Substitutions in a nanobody directed at a DUF2787 domain-containing protein

The target was a DUF2787 domain-containing protein from Desulfobacteraceae, possibly a single domain of it.

Target sequence: MNIQQHTYPLPVSESLLNILEQEIQKSDVSGNHPTIVNFRDPKYSPETGGFHPVEVMVSATGEILYITDFAYVGYPAELAKDIDFDFSMGVTQCYGQEYSICQNQTLFNIWQENFCCYYDMGIYKISVTEVK

Starting nanobody (the binder), numbered sequentially along the chain: DVQLVESGGGSVQAGGSLRLSCAASGRTSGIFALAWFRQAPGKEREFVVAIMRDGLSTSYADSVKGRFTISVDNAKDTVYLQMNSLKPEDTAVYYCAAIIPRGLGLDPRIYWGLGTQVTVSS

In silico complex, binder last:
């Protein structure tokens, strides 16, 4: 499955596209179904902090549908959406508030640069799951 | 609230060596990892090497394995990058990065240095 370029309302970098393509290609998925790529730091906990889990969903045709960053919140701590870039609905959610996706280019650029750096550092344990 | 100052960049011929330094100041006690990234003209920034807080866990980009070595001097809050067998394709601005984990519910933050130029001529 090739991830599509130049169709997104946010400036998705070549680095991010390459990460998604590599991880999907390494997996045993057919590429004929929507696919979820999950990035997890096994050491992330409410007590010690760490790198937030990230989930990306890709359509059967290779379009990024959403990118979600999660964080532990509350007492007792539970994982919840921290930042959500929903390309299919054209919105971004941050701190529980919804914004037009175009209003958050700066946030996306910062988030994307950090995410790609974390990936390159070998932080994440990655899983790929088809949605059938 | 972390400042990073790189030094040691310069020009060398292919096959030569350079040693980069990155001095950290400010709230350094929270640093989870120190890393070197580089950016060549017209290219995106790419990962070179990282060393984790335990001082033992290192990760190297394939393009530099066996040629580059990261080390740390905890007494000086300084990380070093020894670059040997340099090639023209190693020409780039080299950036030091400090990753500071946050408490509950916050993303780790990356602090970047200003960069130091490395030029390798054939």
């Amino acid at each position: 499955m090739n991830i599509q370029q130049h169709t997104y309302p946010l400036p998705v970098s070549e680095s991010l596209l390459n990460i998604l393509e590599q991880e999907i290609q390494k997996s045993d998925v057919s590429g004929n179904h929507p696919t979820i790529v999950n990035f997890r730091d096994p050491k992330y906990s409410p007590e010690t902090g760490g790198f937030h889990p990230v989930e990306v969903m890709v359509s059967a045709t290779g379009e990024i549908l959403y990118i979600t960053d999660f964080a532990y919140v509350g007492y007792p701590a539970e994982l919840a959406k921290d930042i959500d870039f929903d390309f299919s609905m054209g919105v971004t959610q941050c701190y529980g508030q919804e914004y037009s996706i175009c209003q958050n280019q700066t946030l996306f650029n910062i988030w994307q640069e950090n995410f790609c750096c974390y990936y390159d550092m070998g932080i994440y344990k990655i899983s790929v799951t088809e949605v059938k | 609230d972390v400042q990073l100052v790189e030094s040691g960049g310069g020009s060398v011929q292919a096959g030569g060596s350079l040693r980069l330094s990155c001095a950290a100041s400010g709230r350094t006690s929270g640093i989870f990892a120190l890393a070197w990234f580089r950016q060549a003209p017209g290219k995106e920034r790419e990962f070179v090497v990282a060393i984790m807080r335990d001082g033992l866990s290192t990760s190297y980009a394939d393009s530099v394995k066996g040629r580059f070595t990261i080390s740390v001097d905890n007494a000086k809050d300084t990380v070093y990058l020894q670059m040997n067998s340099l090639k023209p394709e190693d020409t780039a601005v080299y950036y030091c990065a400090a990753i500071i984990p946050r408490g509950l519910g916050l993303d780790p933050r990356i602090y970047w240095g200003l960069g130091t130029q490395v030029t390798v001529s054939s």

All structures were predicted, and every statement about binding rests on those models rather than on measurement.

Round 1 introduced Gly55→Asp in the binder's CDR2, and the modelled interaction became much stronger. The starting nanobody could not be placed reliably on the target, whereas the variant could. Asp55 itself had no consistent contact in this model, so the contacts did not explain the gain. The variant became the best design so far.

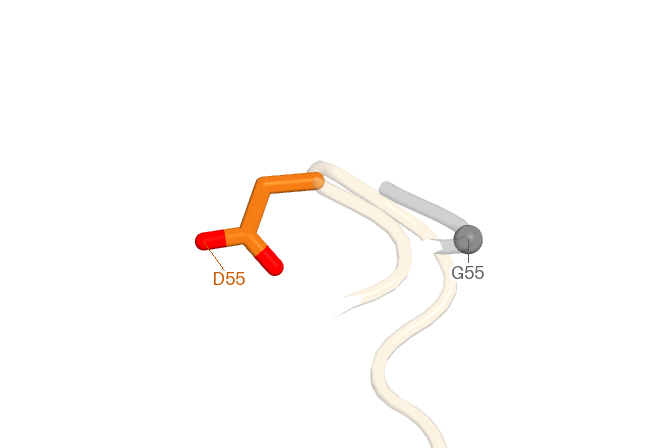
Gly55→Asp, with the old binder laid onto the new pose and no target residue near enough to draw; close-ups show old side chains in gray, new ones in orange and target residues in blue. In every panel, a dashed line is a polar contact in that particular model; only those that persist from model to model count as bonds in the text.

In round 2, Met52→Ile in CDR2 was predicted to be very harmful and was dropped. The binder's methionine had rested against target Met121 and Ile123, while isoleucine only grazed Ile123. Both are hydrophobic, so the longer, more flexible methionine probably reached a surface that the branched residue could not.

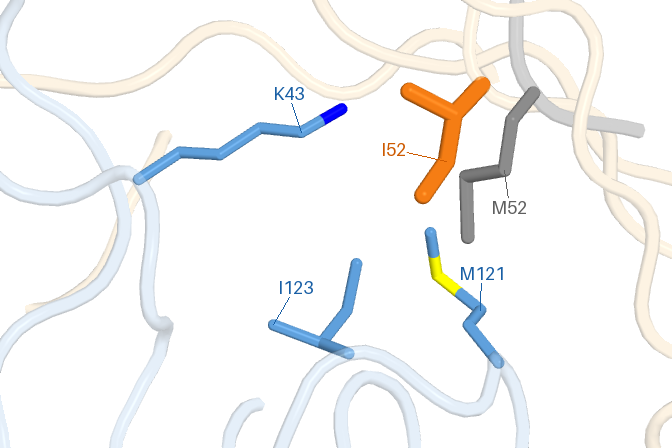
Met52→Ile with target Lys43, Met121 and Ile123.

Round 3 combined Ala33→Val in CDR1 with Pro101→Val, Leu104→Ala and Gly105→Ser in CDR3, and the modelled interaction grew stronger. The old residues had made faint contacts at most. Val33 now lay against target Phe51, and Val101 against Gly49 and Gly50. Ala104 met target Pro46 and hydrogen-bonded through its backbone to Tyr44 and His52, while Ser105 bonded to the backbone of target Tyr72. Elsewhere, binder Ser59 bonded to the target's Met121 backbone, and binder Asp107 to His52, though it also approached the like-charged target Asp82. A closer-fitting CDR3 may have helped, but no single substitution could be credited. All four were carried forward.

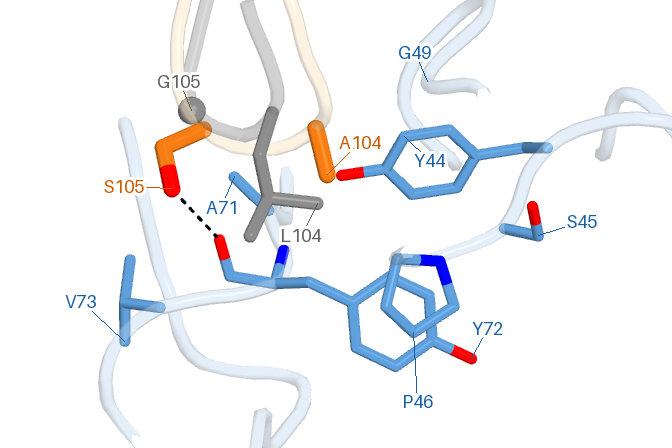
Leu104→Ala and Gly105→Ser with target Tyr44, Pro46 and Tyr72 among the residues drawn.

Ile110→Leu, in CDR3, was predicted to be harmless in round 4 but offered no gain and was not kept. Isoleucine had contacted Asn114, Cys117 and Tyr118 on a target helix, and leucine retained only Cys117. The narrower contact suggested some tolerance for a differently shaped aliphatic residue here.

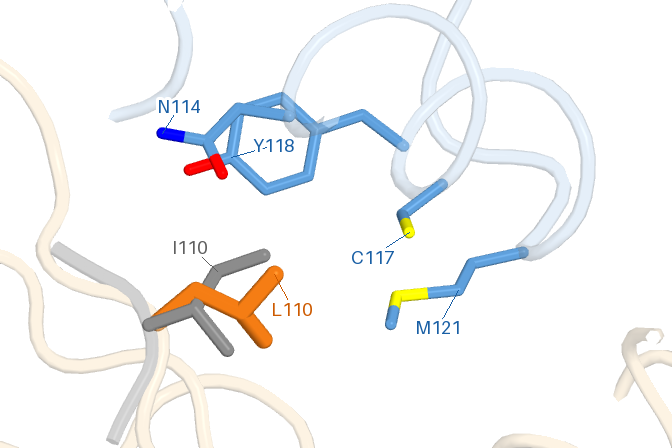
Ile110→Leu with target Asn114, Cys117, Tyr118 and Met121.

Round 5 tested Gly103→Gln in CDR3, which weakened the modelled interaction and was discarded. Glycine had lightly brushed target Gly49 and Gly50, and glutamine found no lasting partner. Although binder Pro108 gained contact with target Tyr118, Val33 lost target Phe51, Val101 lost Gly50, and Ser59 lost its bond to Met121. The loop may have depended on glycine's backbone freedom to seat its neighbours.

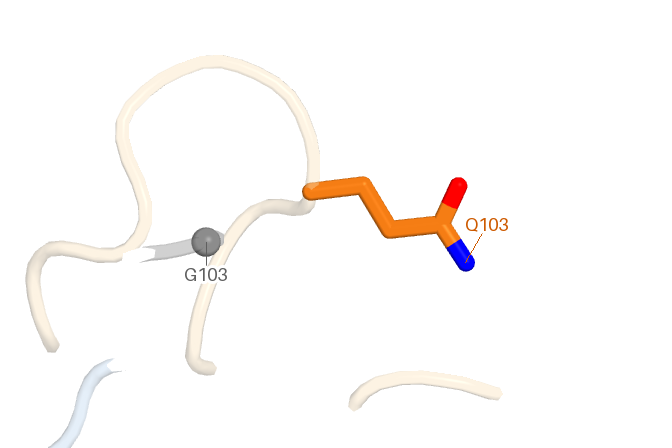
Gly103→Gln, with the old binder laid onto the new pose and no target residue near enough to draw.

With Ser105→Leu in round 6, the modelled interaction was essentially unchanged, and serine stayed. Its hydrogen bond to the target's Tyr72 backbone gave way to one between the backbone of Leu105 and target His52. The serine hydroxyl therefore appeared dispensable.

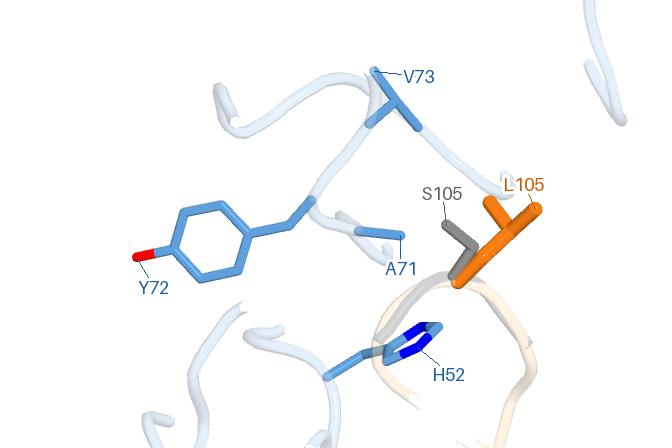
Ser105→Leu with target His52, Ala71, Tyr72 and Val73.

Round 7 made the CDR3 substitution Ile99→Val, which was predicted to be helpful and joined the best design so far. Both binder residues nestled against target Phe51, Tyr118 and Met121, so the contacts alone did not account for the difference. Valine, smaller by a methylene group, may have fitted this hydrophobic patch with less crowding.

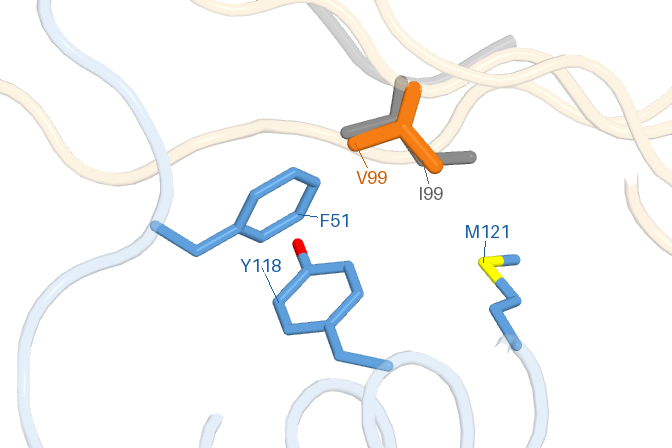
Ile99→Val with target Phe51, Tyr118 and Met121.

Round 8 brought together Phe32→Leu in CDR1 and Ala50→Leu, Met52→Asn and Ser59→Trp in CDR2. The modelled interaction became much weaker, and none was retained. Binder position 32 remained marginal, Leu50 kept alanine's contact with target Met121, and Trp59 leaned on Met121 more firmly than serine had. Asn52, however, gave up target Ile123 and merely skimmed Lys43. Binder Glu44 gained a hydrogen bond to target Ser15, but the Val33 contact with target Phe51, the Asp54 salt bridge to Lys43 and the Ser105 bond to Tyr72 all disappeared. Losing methionine was a plausible cause, given round 2, but its effect was not isolated.

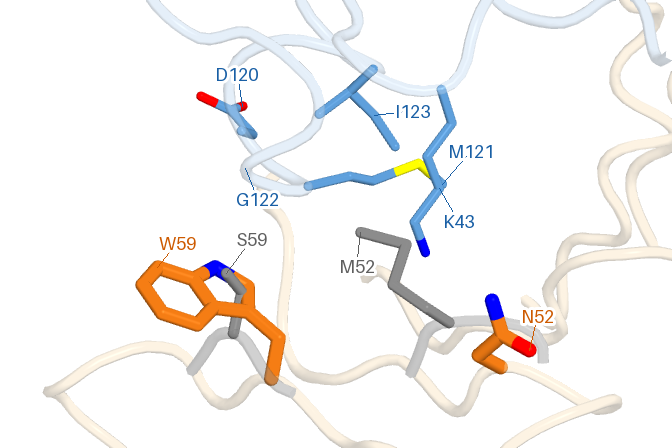
Ser59→Trp and Met52→Asn with target Lys43, Asp120, Met121, Gly122 and Ile123.

In round 9, Val33→Ile in CDR1 accompanied Val99→Tyr, Arg109→Ile and Ile110→Tyr in CDR3. The set was predicted to be severely harmful and was rejected, as no dependable binding arrangement emerged. Binder Val33, Val99 and Ile110 had covered the target surface around Phe51 and Tyr118, which Arg109 had only skirted. Enlarging those three may have overfilled the interface, although the blame could not be apportioned.

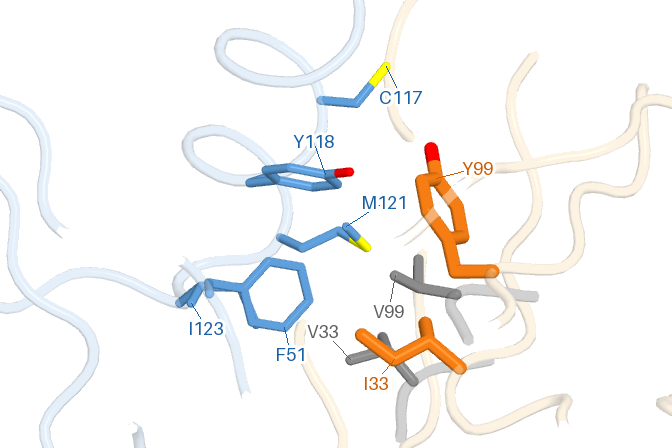
Val99→Tyr and Val33→Ile with target Phe51, Cys117, Tyr118, Met121 and Ile123.

Ser105→Phe, examined in round 10, was predicted to be harmless and was not adopted. Like leucine, phenylalanine exchanged the bond to target Tyr72 for a backbone bond to His52, and it also reached target Val73 and Tyr95. The position evidently had room for bulk, but the added hydrophobic contact brought no net benefit.

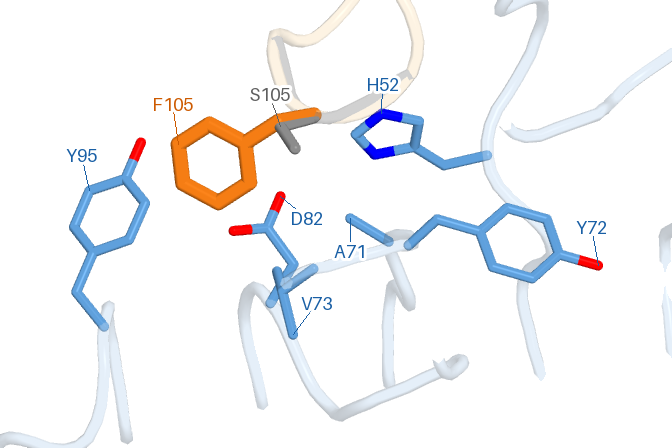
Ser105→Phe with target His52, Tyr72, Val73 and Tyr95 among the residues drawn.

Round 11 tried Pro108→Ile in CDR3, which greatly weakened the modelled interaction, so proline remained. It had sat against target Phe51 and bonded through its backbone to Tyr118, whereas isoleucine contacted His52 and Tyr118 without that bond. Binder Phe32, Val101 and Gly103 gained contacts with target Gly50, Phe51 and His52, respectively, but binder Ala104 lost its hold on Tyr44, Pro46 and His52. The rigid proline ring probably helped to maintain the loop's shape.

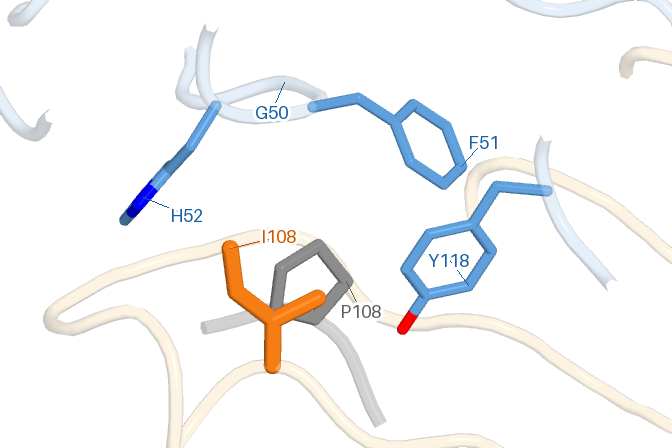
Pro108→Ile with target Gly50, Phe51, His52 and Tyr118.

In round 12, Ser59→Glu in CDR2 left the modelled interaction about level and was set aside. By this stage serine had only slight contact with target Asp120, Met121 and Gly122. Glutamate lay along Met121 and Gly122 without forming a salt bridge, consistent with a permissive position at the interface's edge.

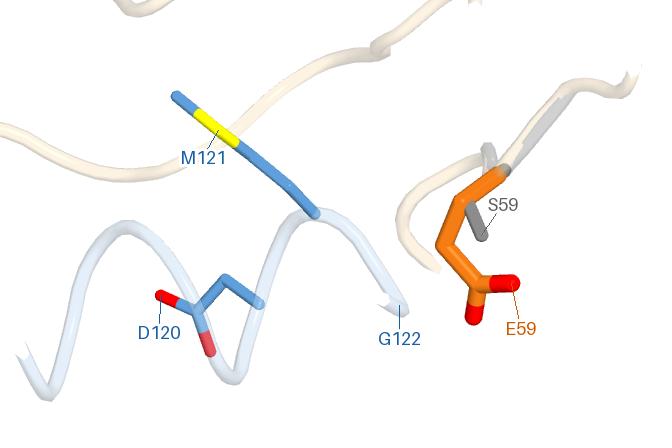
Ser59→Glu with target Asp120, Met121 and Gly122.

Round 13 joined Asp55→Phe in CDR2 to Val99→Glu, Ala104→Gln and Leu106→Met in CDR3. Together they were predicted to be highly harmful, leaving no credible model of the complex, and were abandoned. In the best design so far, Asp55 formed a salt bridge with target Lys43, Val99 occupied the hydrophobic patch, and the backbones of Ala104 and Leu106 bonded to target His52. Removing the salt bridge, burying a charge or crowding the loop could each have contributed.

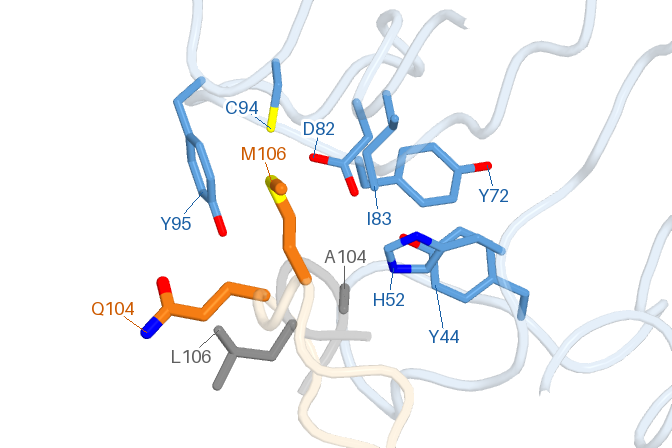
Ala104→Gln and Leu106→Met with target Tyr44, His52, Tyr72 and Asp82 among the residues drawn.

Round 14 tested Ser59→Asn, which was predicted to be harmless but was not carried forward. In place of serine's glancing contacts, asparagine bonded to the backbone of target Asp120 and rested on Met121. As with glutamate, closer contact here appeared to add little.

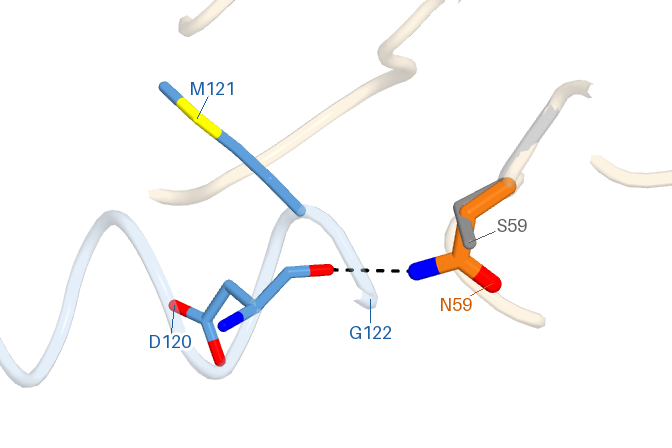
Ser59→Asn with target Asp120, Met121 and Gly122.

Ala35→Phe, in CDR1, made the modelled interaction far weaker in round 15 and was rejected. Alanine had just reached target Met121, and with phenylalanine the nanobody could no longer be positioned with confidence. The large ring probably lacked room there.

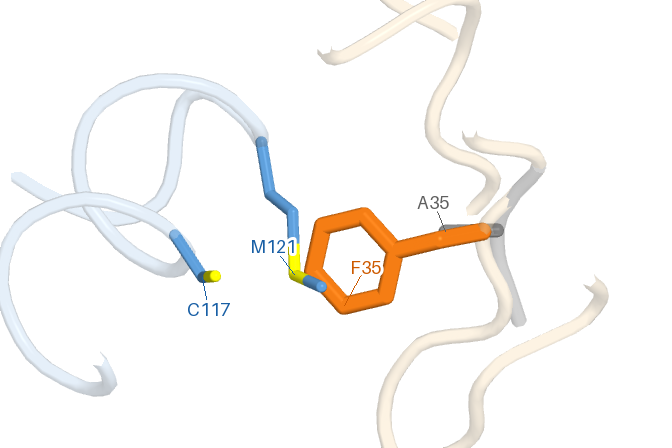
Ala35→Phe, with the variant laid onto the earlier design's pose, beside target Cys117 and Met121.

The best design overall was that of round 7, carrying Ala33→Val, Gly55→Asp, Ile99→Val, Pro101→Val, Leu104→Ala and Gly105→Ser. Its interface was modelled with confidence, and its predicted interaction was far stronger than that of the starting nanobody.

Final sequence: DVQLVESGGGSVQAGGSLRLSCAASGRTSGIFVLAWFRQAPGKEREFVVAIMRDDLSTSYADSVKGRFTISVDNAKDTVYLQMNSLKPEDTAVYYCAAVIVRGASLDPRIYWGLGTQVTVSS

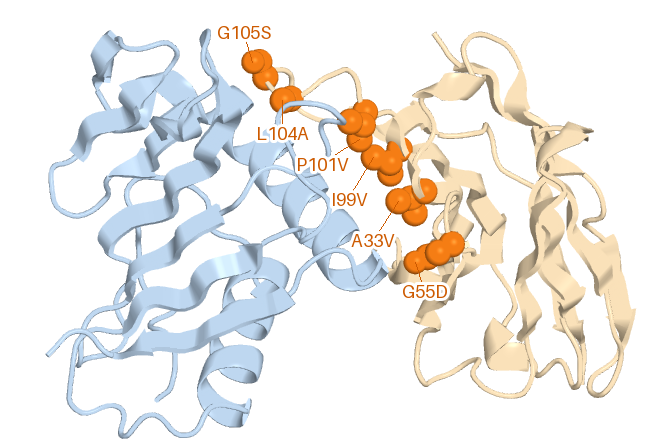
The final complex, with the target in pale blue, the binder in pale orange and side chains that differ from the start as orange spheres.

The predictions favored compact hydrophobic residues against target Phe51, Cys117, Tyr118 and Met121. Binder Val33, Ala50, Val99, Pro108 and Ile110 covered this surface, supported by framework Phe37, Phe47 and Trp112, while the longer Met52 reached target Ile123. Binder Asp54 and Asp55 paired with target Lys43. In CDR3, Val101 met target Gly49 and Gly50, and the backbones of Ala104 and Leu106, together with Asp107, bonded to target His52, with Gly103 and Pro108 apparently shaping the loop. Binder Asp107 remained near the like-charged target Asp69 and Asp82, a possible liability that went untested. Binder positions 59 and 105 accepted varied side chains without predicted gain, and position 110 tolerated leucine. The models argued against replacing binder Met52, Gly103 or Pro108, against bulk at position 35 and, less certainly because other substitutions came with them, against large or charged residues at position 99.